Designing a minibinder against a PBP domain-containing protein

How can a small helical protein grip a surface that is part greasy, part charged and part bare backbone? This site, on a PBP domain-containing protein from Novimethylophilus kurashikiensis, combines helices bearing aromatic and charged side chains with a proline-rich loop. A binder must cover the nonpolar patches while offering partners to the polar groups it buries.

The target sequence is: MRCRSLTVWAAVLLMGWHIAVAAGEGAIAVITTPGHGKNLKKDDLALIFKRKKVFWSDGMKIQPVNLPPANPLRQSFSLAILGATPDEMEKYWSDMYFHGISPPHVLASEEGMLRFVSDTPGAIGYVSYCRAAGRANIVMIIGANGQLLQEVPADCAD

The starting binder, 85 residues long, is: QNYAALRAYQEGNFTPEQERALRAFLDRYPNLSKIKDRRSPEFQRPLRRFRDLLKRLFPDLADKFERMDDEQILNEYRVVKYHLE

The predicted pose of the binder on its target:
């Protein structure tokens, strides 16, 4: 009789693990051209995407690139790294542009992001983790809650 | 004023005339970003033509494109190419 309680308990645990694994699919991969972004910190990423950090340590210009403002991944990235939505950042960029500093380039899709970062020296961008895995140089993984992840999310399995 | 024009350009919001002219350039020079010898006429001449095309198609941004260096204009080429693919 009490051994059947373990079966119910195991089902609850499996449901919990499946929920956590599904939440891992919301992870963001920060990607660079190979050779850049080793030991990149979250604060450095914020400076890069605000055009406050302009050069890699080797002197190459950093080329940050965004997805469109309405893109859900752009929204998540902006909140996690900049602490603001793209709309909330518009005054910052309008002021920067008045002083001659343009916002990052905009790519229409995650596939365009992958190609631009592959082709463009000094580039840094982001895509969903599952789209980047095995295809890009990943330098940081940001979880769905904005936390840095140390391990590869399992539910993109190959 | 110029900021609104910049945002429309960056997001690939081209008029049909702008898109047609940009596609014609990309069709003629599909591998410009892959030319290794950046001093060669095969690179320099089309890059200048692309800069001039951008200034003509986007007059509100012409001063910006004029002040860009070659690598900045080449990055604009890459972005435009990926918008239109």
């Amino acid at each position: 009789m009490r051994c059947r309680s373990l079966t119910v308990w195991a089902a609850v645990l499996l449901m919990g693990w499946h929920i956590a694994v599904a939440a891992g699919e919301g992870a963001i991969a920060v990607i660079t051209t190979p050779g850049h972004g080793k030991n990149l910190k979250k604060d450095d990423l914020a400076l890069i995407f605000k055009r406050k950090k302009v050069f890699w340590s080797d002197g190459m210009k950093i080329q940050p690139v965004n997805l469109p403002p309405a893109n859900p991944l752009r929204q998540s990235f902006s909140l996690a790294i900049l602490g603001a939505t793209p709309d909330e950042m518009e005054k910052y960029w309008s002021d920067m542009y008045f002083h001659g500093i343009s916002p990052p380039h905009v790519l229409a899709s995650e596939e365009g992001m992958l190609r631009f970062v592959s082709d463009t020296p000094g580039a840094i961008g982001y895509v969903s983790y599952c789209r980047a895995a095995g295809r890009a140089n990943i330098v940081m993984i940001i979880g769905a809650n904005g936390q840095l992840l140390q391990e590869v999310p399992a539910d993109c399995a190959d | 004023q110029n900021y609104a024009a910049l945002r429309a350009y960056q997001e690939g919001n081209f008029t049909p005339e702008q898109e047609r002219a940009l596609r014609a350039f990309l069709d003629r020079y599909p591998n410009l970003s892959k030319i290794k010898d950046r001093r060669s006429p095969e690179f320099q001449r089309p890059l200048r033509r692309f800069r001039d095309l951008l200034k003509r198609l986007f007059p509100d941004l012409a001063d910006k494109f004029e002040r860009m260096d070659d690598e900045q204009i080449l990055n604009e080429y890459r972005v435009v190419k990926y918008h239109l693919e």

All structures and outcomes here are computed, and none has been checked by experiment. The binder meets the target mainly through helices 1 and 5. Each round is compared with the parent sequence, the best design up to that point.

The first round makes Q10N, and the modelled interface deteriorates. In helix 1, Q10 hydrogen-bonds to the backbone of target P103 and P104. The shorter asparagine keeps the P104 bond but loses P103, and new contacts with target H105 and the V106 backbone apparently do not compensate. Glutamine's reach seems to matter, and Q10 stays.

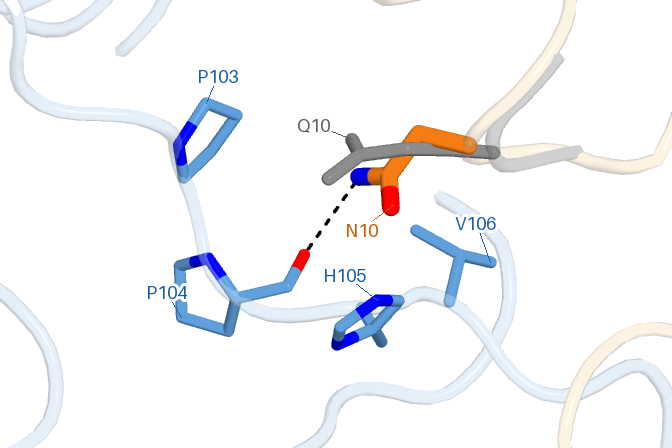
Q10N beside target P103, P104, H105 and V106, with the old side chain gray, the new one orange and target residues blue. Throughout, dashed lines are the polar contacts of just the one model drawn; the text goes by what most predictions agree on, which may be fewer bonds.

With L6N/L61I, the modelled interface is essentially unchanged. In helix 1, L6 lies against target Y97 and P103, whereas asparagine keeps only Y97. Binder position 61, in helix 4, merely grazes target Y97 with either side chain. Leucine's contact with the proline appears dispensable, and neither edit is kept.

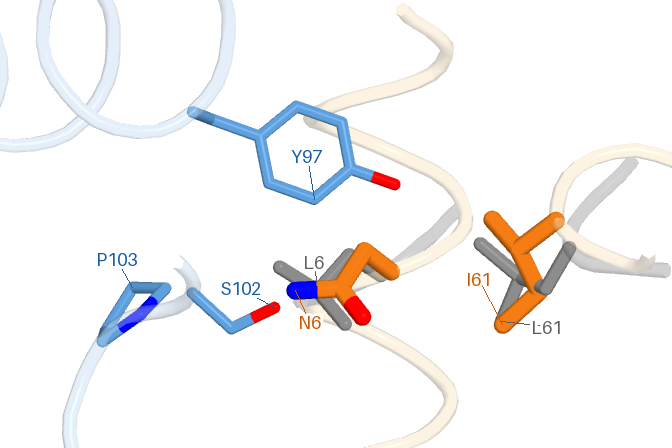
L6N/L61I with target Y97, S102 and P103.

Next comes L6Y/R45D, which improves the modelled interface. Tyrosine retains leucine's contacts with target Y97 and P103 and extends to S102, its broad ring suiting aromatic and proline neighbours. Binder position 45, in helix 3, has no lasting target contact before or after. The tyrosine is the likelier cause, though it is not tested alone. Both edits enter the parent sequence.

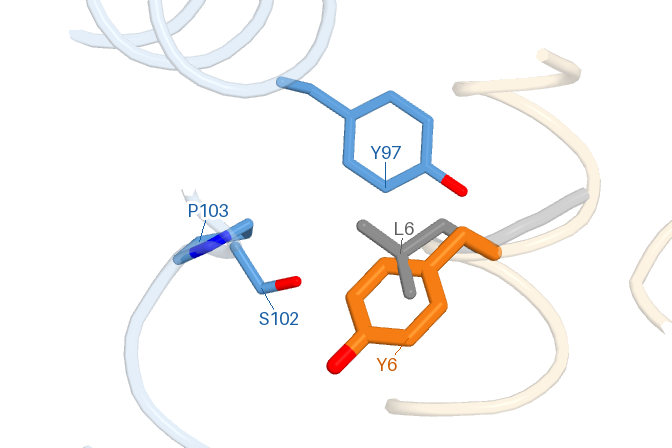
L6Y with target Y97, S102 and P103.

Y82W makes the modelled interface deteriorate sharply. In helix 5, Y82 rests against target L107, R115 and F116 and hydrogen-bonds to D119. Tryptophan touches only G112 and R115, and the binder's H83 loses its contacts with target L107 and A108. The bulkier ring, lacking a hydroxyl, probably cannot cover F116 and engage D119 together. Y82 remains.

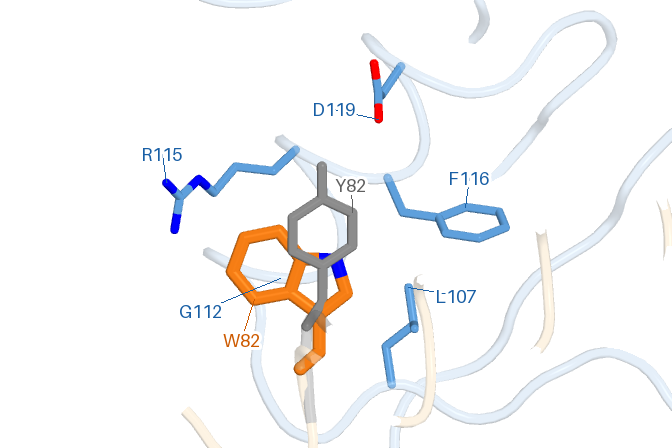
Y82W with target L107, G112, R115, F116 and D119.

Under Q1G/E76H, the modelled interface improves. In helix 5, E76 only brushes target H105 in this parent, while histidine settles against it, plausibly ring against ring. Glycine gives up the binder's faint N-terminal contact with target Y97 and F98. Elsewhere, binder Y82 gains contact with target D119, and binder H83 loses its bond to the target V106 backbone. Credit cannot be divided, and both edits are carried forward.

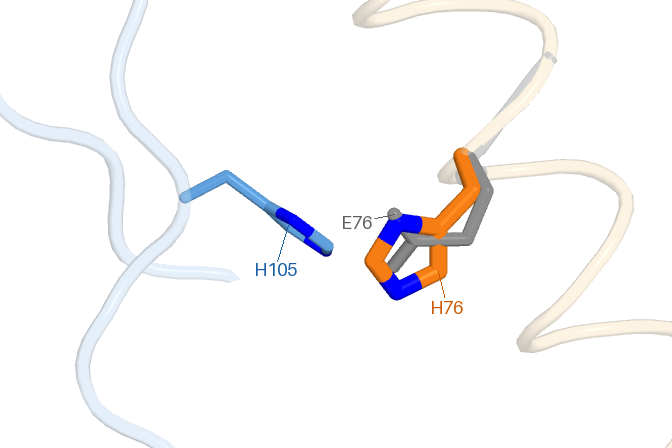
E76H with target H105.

K34F leaves the modelled interface about where it was. This binder loop lysine forms a salt bridge with target D119, which phenylalanine replaces with simple contact. Exposed salt bridges often contribute little because water competes for both charges, which may apply here. The parent sequence keeps K34.

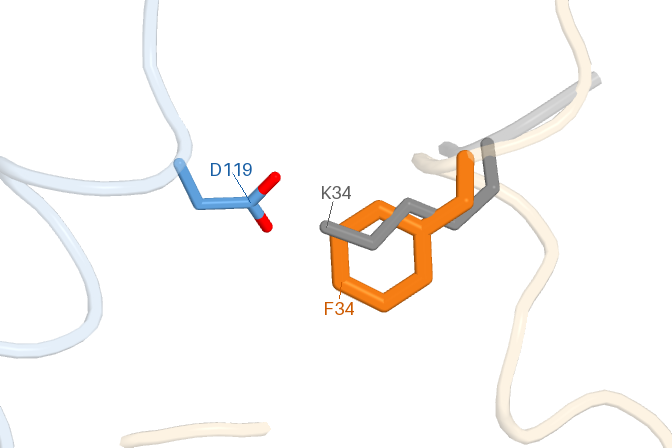
K34F with target D119.

The pair Y3Q/K34L causes the modelled interface to deteriorate. In helix 1, Y3 hydrogen-bonds to target E90 and lies along E90, W93, S94 and Y97. Glutamine bonds to S94 and still touches Y97, but abandons E90 and W93. Leucine at binder position 34 loses target D119 altogether. Thinning both sides of the interface at once may be the cost, and the pair is dropped.

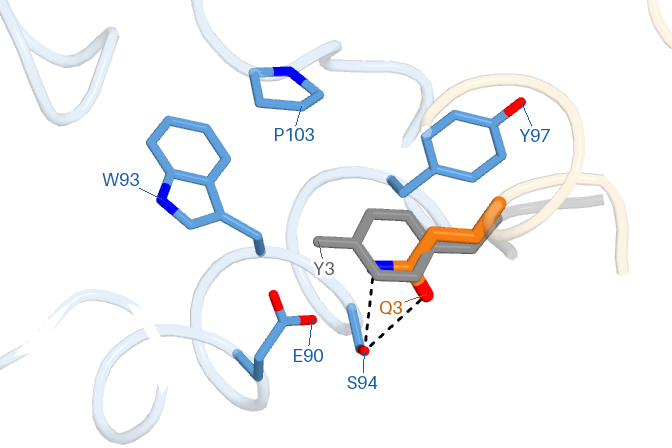
Y3Q with target E90, W93, S94, Y97 and P103.

The round with Y6H/K64I also sees the modelled interface deteriorate. Histidine keeps only target Y97, releasing S102 and P103. In helix 4, isoleucine still touches target Y97 but cannot make lysine's hydrogen bond to S102. Neither position now holds that serine, a plausible explanation that does not single out either edit. The parent sequence stands.

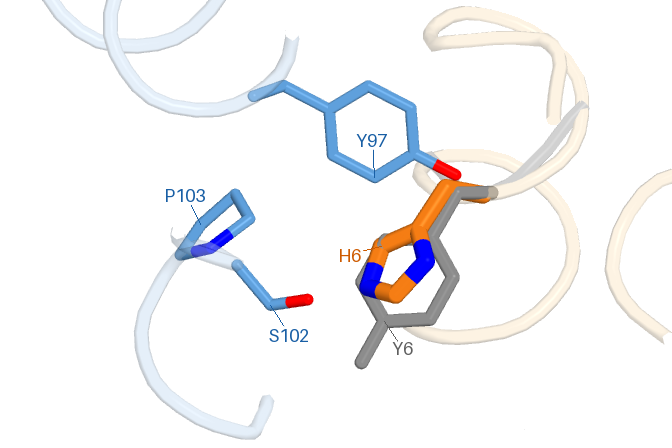
Y6H with target Y97, S102 and P103.

After Y3V/Y82Q, the modelled interface deteriorates severely. Valine retains only target Y97 from the long patch that Y3 covers. Glutamine bonds to the backbone of target G112, leaving R115, F116 and D119. The loss of F116 and D119 echoes Y82W and points to position 82, although valine may share the blame. Both edits are discarded.

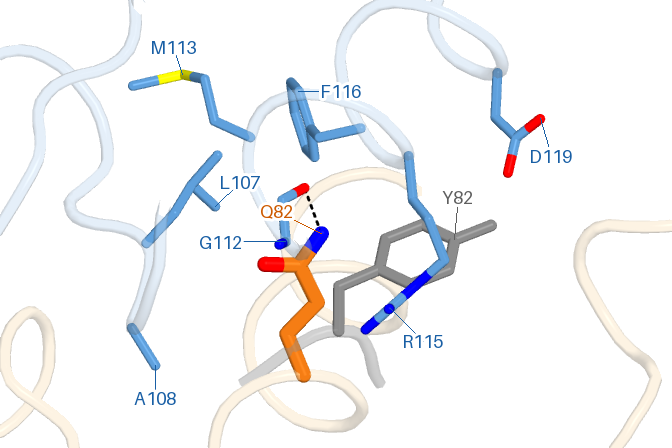
Y82Q with target L107, A108, G112, M113, R115, F116 and D119.

H83N, made alone, improves the modelled interface. Near the end of helix 5, H83 touches only target A108. Asparagine keeps that contact, adds L107 and hydrogen-bonds to the backbone of V106 and A108. Its compact amide can both donate and accept hydrogen bonds, which seems well matched to exposed loop backbone. N83 joins the parent sequence.

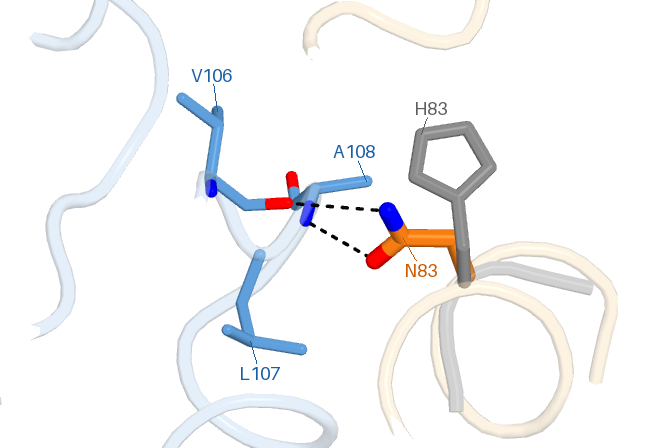
H83N with target V106, L107 and A108.

With N75L/N83H, the modelled interface deteriorates. Leucine in helix 5 turns asparagine's glancing contacts into firmer ones with target Q63 and F116. However, restoring histidine removes the bonds to the target V106 and A108 backbone, and binder R78 lets go of target D119. Given the previous round, the reversal at 83 is the likely cause, and the pair is not adopted.

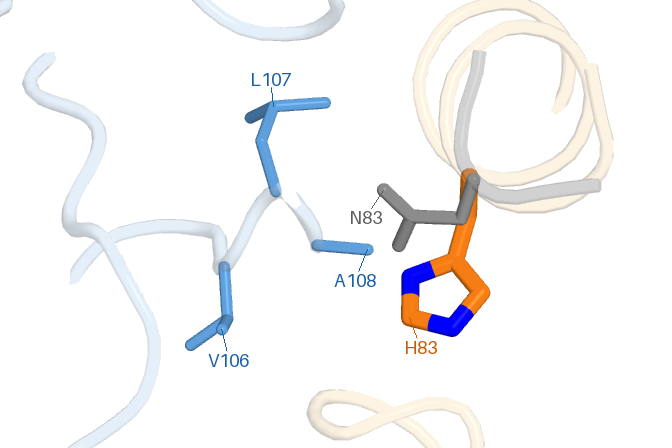
N83H with target V106, L107 and A108.

The modelled interface deteriorates with K64F/V79F. Phenylalanine at 64 touches target S102 but loses lysine's hydrogen bond to it and the contact with Y97. In helix 5, V79 sits against target H105 and F116, whereas the larger ring trades F116 for V106. Binder Q10 also loses its bond to target P103. The added bulk may disturb the fit of both main helices, and the parent sequence is retained.

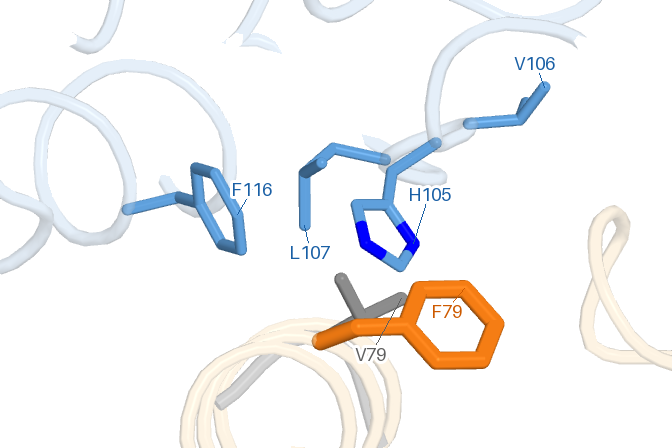
V79F with target H105, V106, L107 and F116.

R7L/R78E is another round in which the modelled interface deteriorates. In helix 1, leucine escapes arginine's proximity to the positive target R74, but forfeits the salt bridge with E90 and scarcely reaches P103. In helix 5, R78 contacts target F116, D119 and T120 and bonds to the D119 backbone. Glutamate keeps F116 but brings negative charge near D119. Either change in charge could be responsible, and both arginines stay.

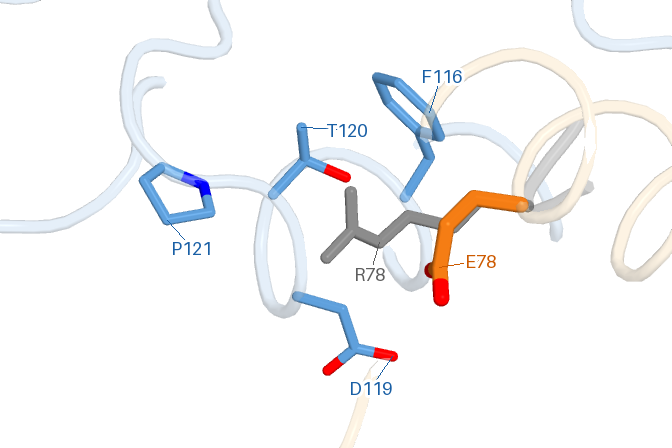
R78E with target F116, D119, T120 and P121.

For E71D, the modelled interface holds steady. This helix 5 glutamate only skims target P121, and the shorter aspartate makes no persistent contact. With the charge preserved and so little contact to lose, a neutral result is unsurprising. E71 remains.

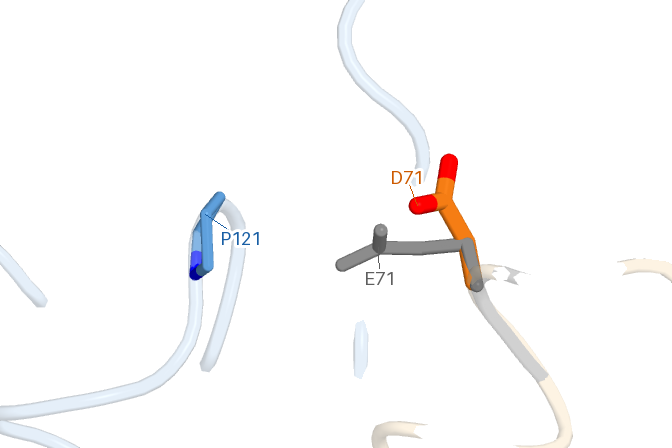
E71D with target P121.

Y3Q on its own produces no clear change in the modelled interface. Glutamine again gives up target E90 and W93, touching S94 and Y97 and bonding to S94. The binder's N2 gains a hydrogen bond to target Y97, which may compensate. The earlier Y3Q/K34L result therefore cannot simply be blamed on glutamine, although the parent differed then. Y3 is kept.

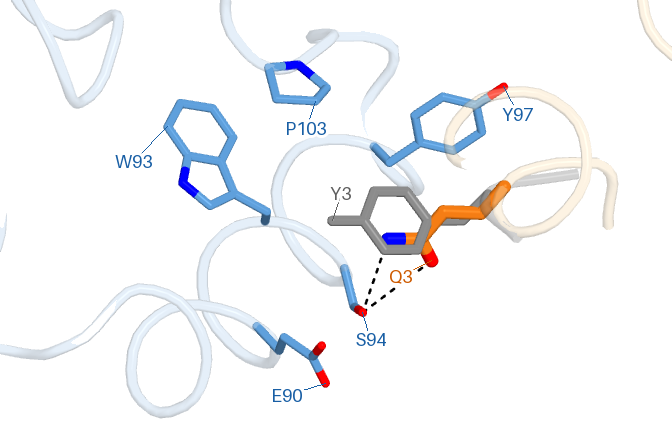
Y3Q with target E90, W93, S94, Y97 and P103.

Y82R leaves the modelled interface much the same. Arginine lies along target L107, R115 and F116 and replaces tyrosine's hydrogen bond to D119 with a salt bridge, at the price of like charge near R115. Binder R78 loses its hold on target D119. Unlike tryptophan and glutamine, arginine preserves both F116 and D119, suggesting that these contacts matter more than an aromatic ring. The parent sequence keeps Y82.

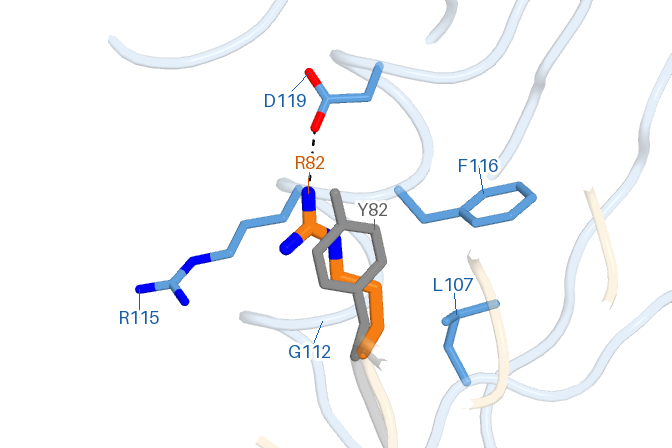
Y82R with target L107, G112, R115, F116 and D119.

The best design overall carries Q1G/L6Y/R45D/E76H/H83N. Its interface is confidently predicted and is far better in the model than the starting one.

Its sequence is: GNYAAYRAYQEGNFTPEQERALRAFLDRYPNLSKIKDRRSPEFQDPLRRFRDLLKRLFPDLADKFERMDDEQILNHYRVVKYNLE

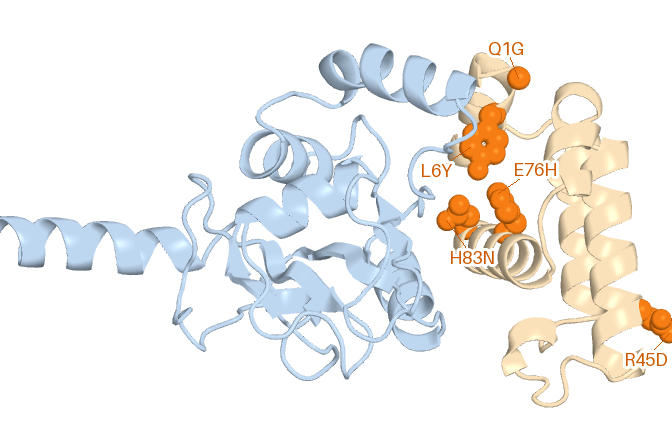
The final complex, with the target pale blue, the binder pale orange and side chains that differ from the start as orange spheres.

On helix 5, the predictions favor a side chain at binder position 82 that covers target F116 and offers a polar tip to D119, as tyrosine and arginine do. They favor asparagine at 83 for the target's V106 and A108 backbone. With evidence only from paired edits, they also favor histidine at 76 against target H105, arginine at 78 near D119 and a compact valine at 79.

On helix 1, the predictions favor glutamine at 10, long enough to bond to the backbone of target P103 and P104. Paired edits support tyrosine at 6 across target Y97, S102 and P103, arginine at 7 for E90 and, from helix 4, lysine at 64 for S102. Binder position 3 accepts tyrosine or glutamine, and 34 and 71 tolerate some change. The predictions disfavor shortening 10 or placing tryptophan at 82 and, more tentatively, glutamine at 82, bulk at 79 or negative charge beside target D119.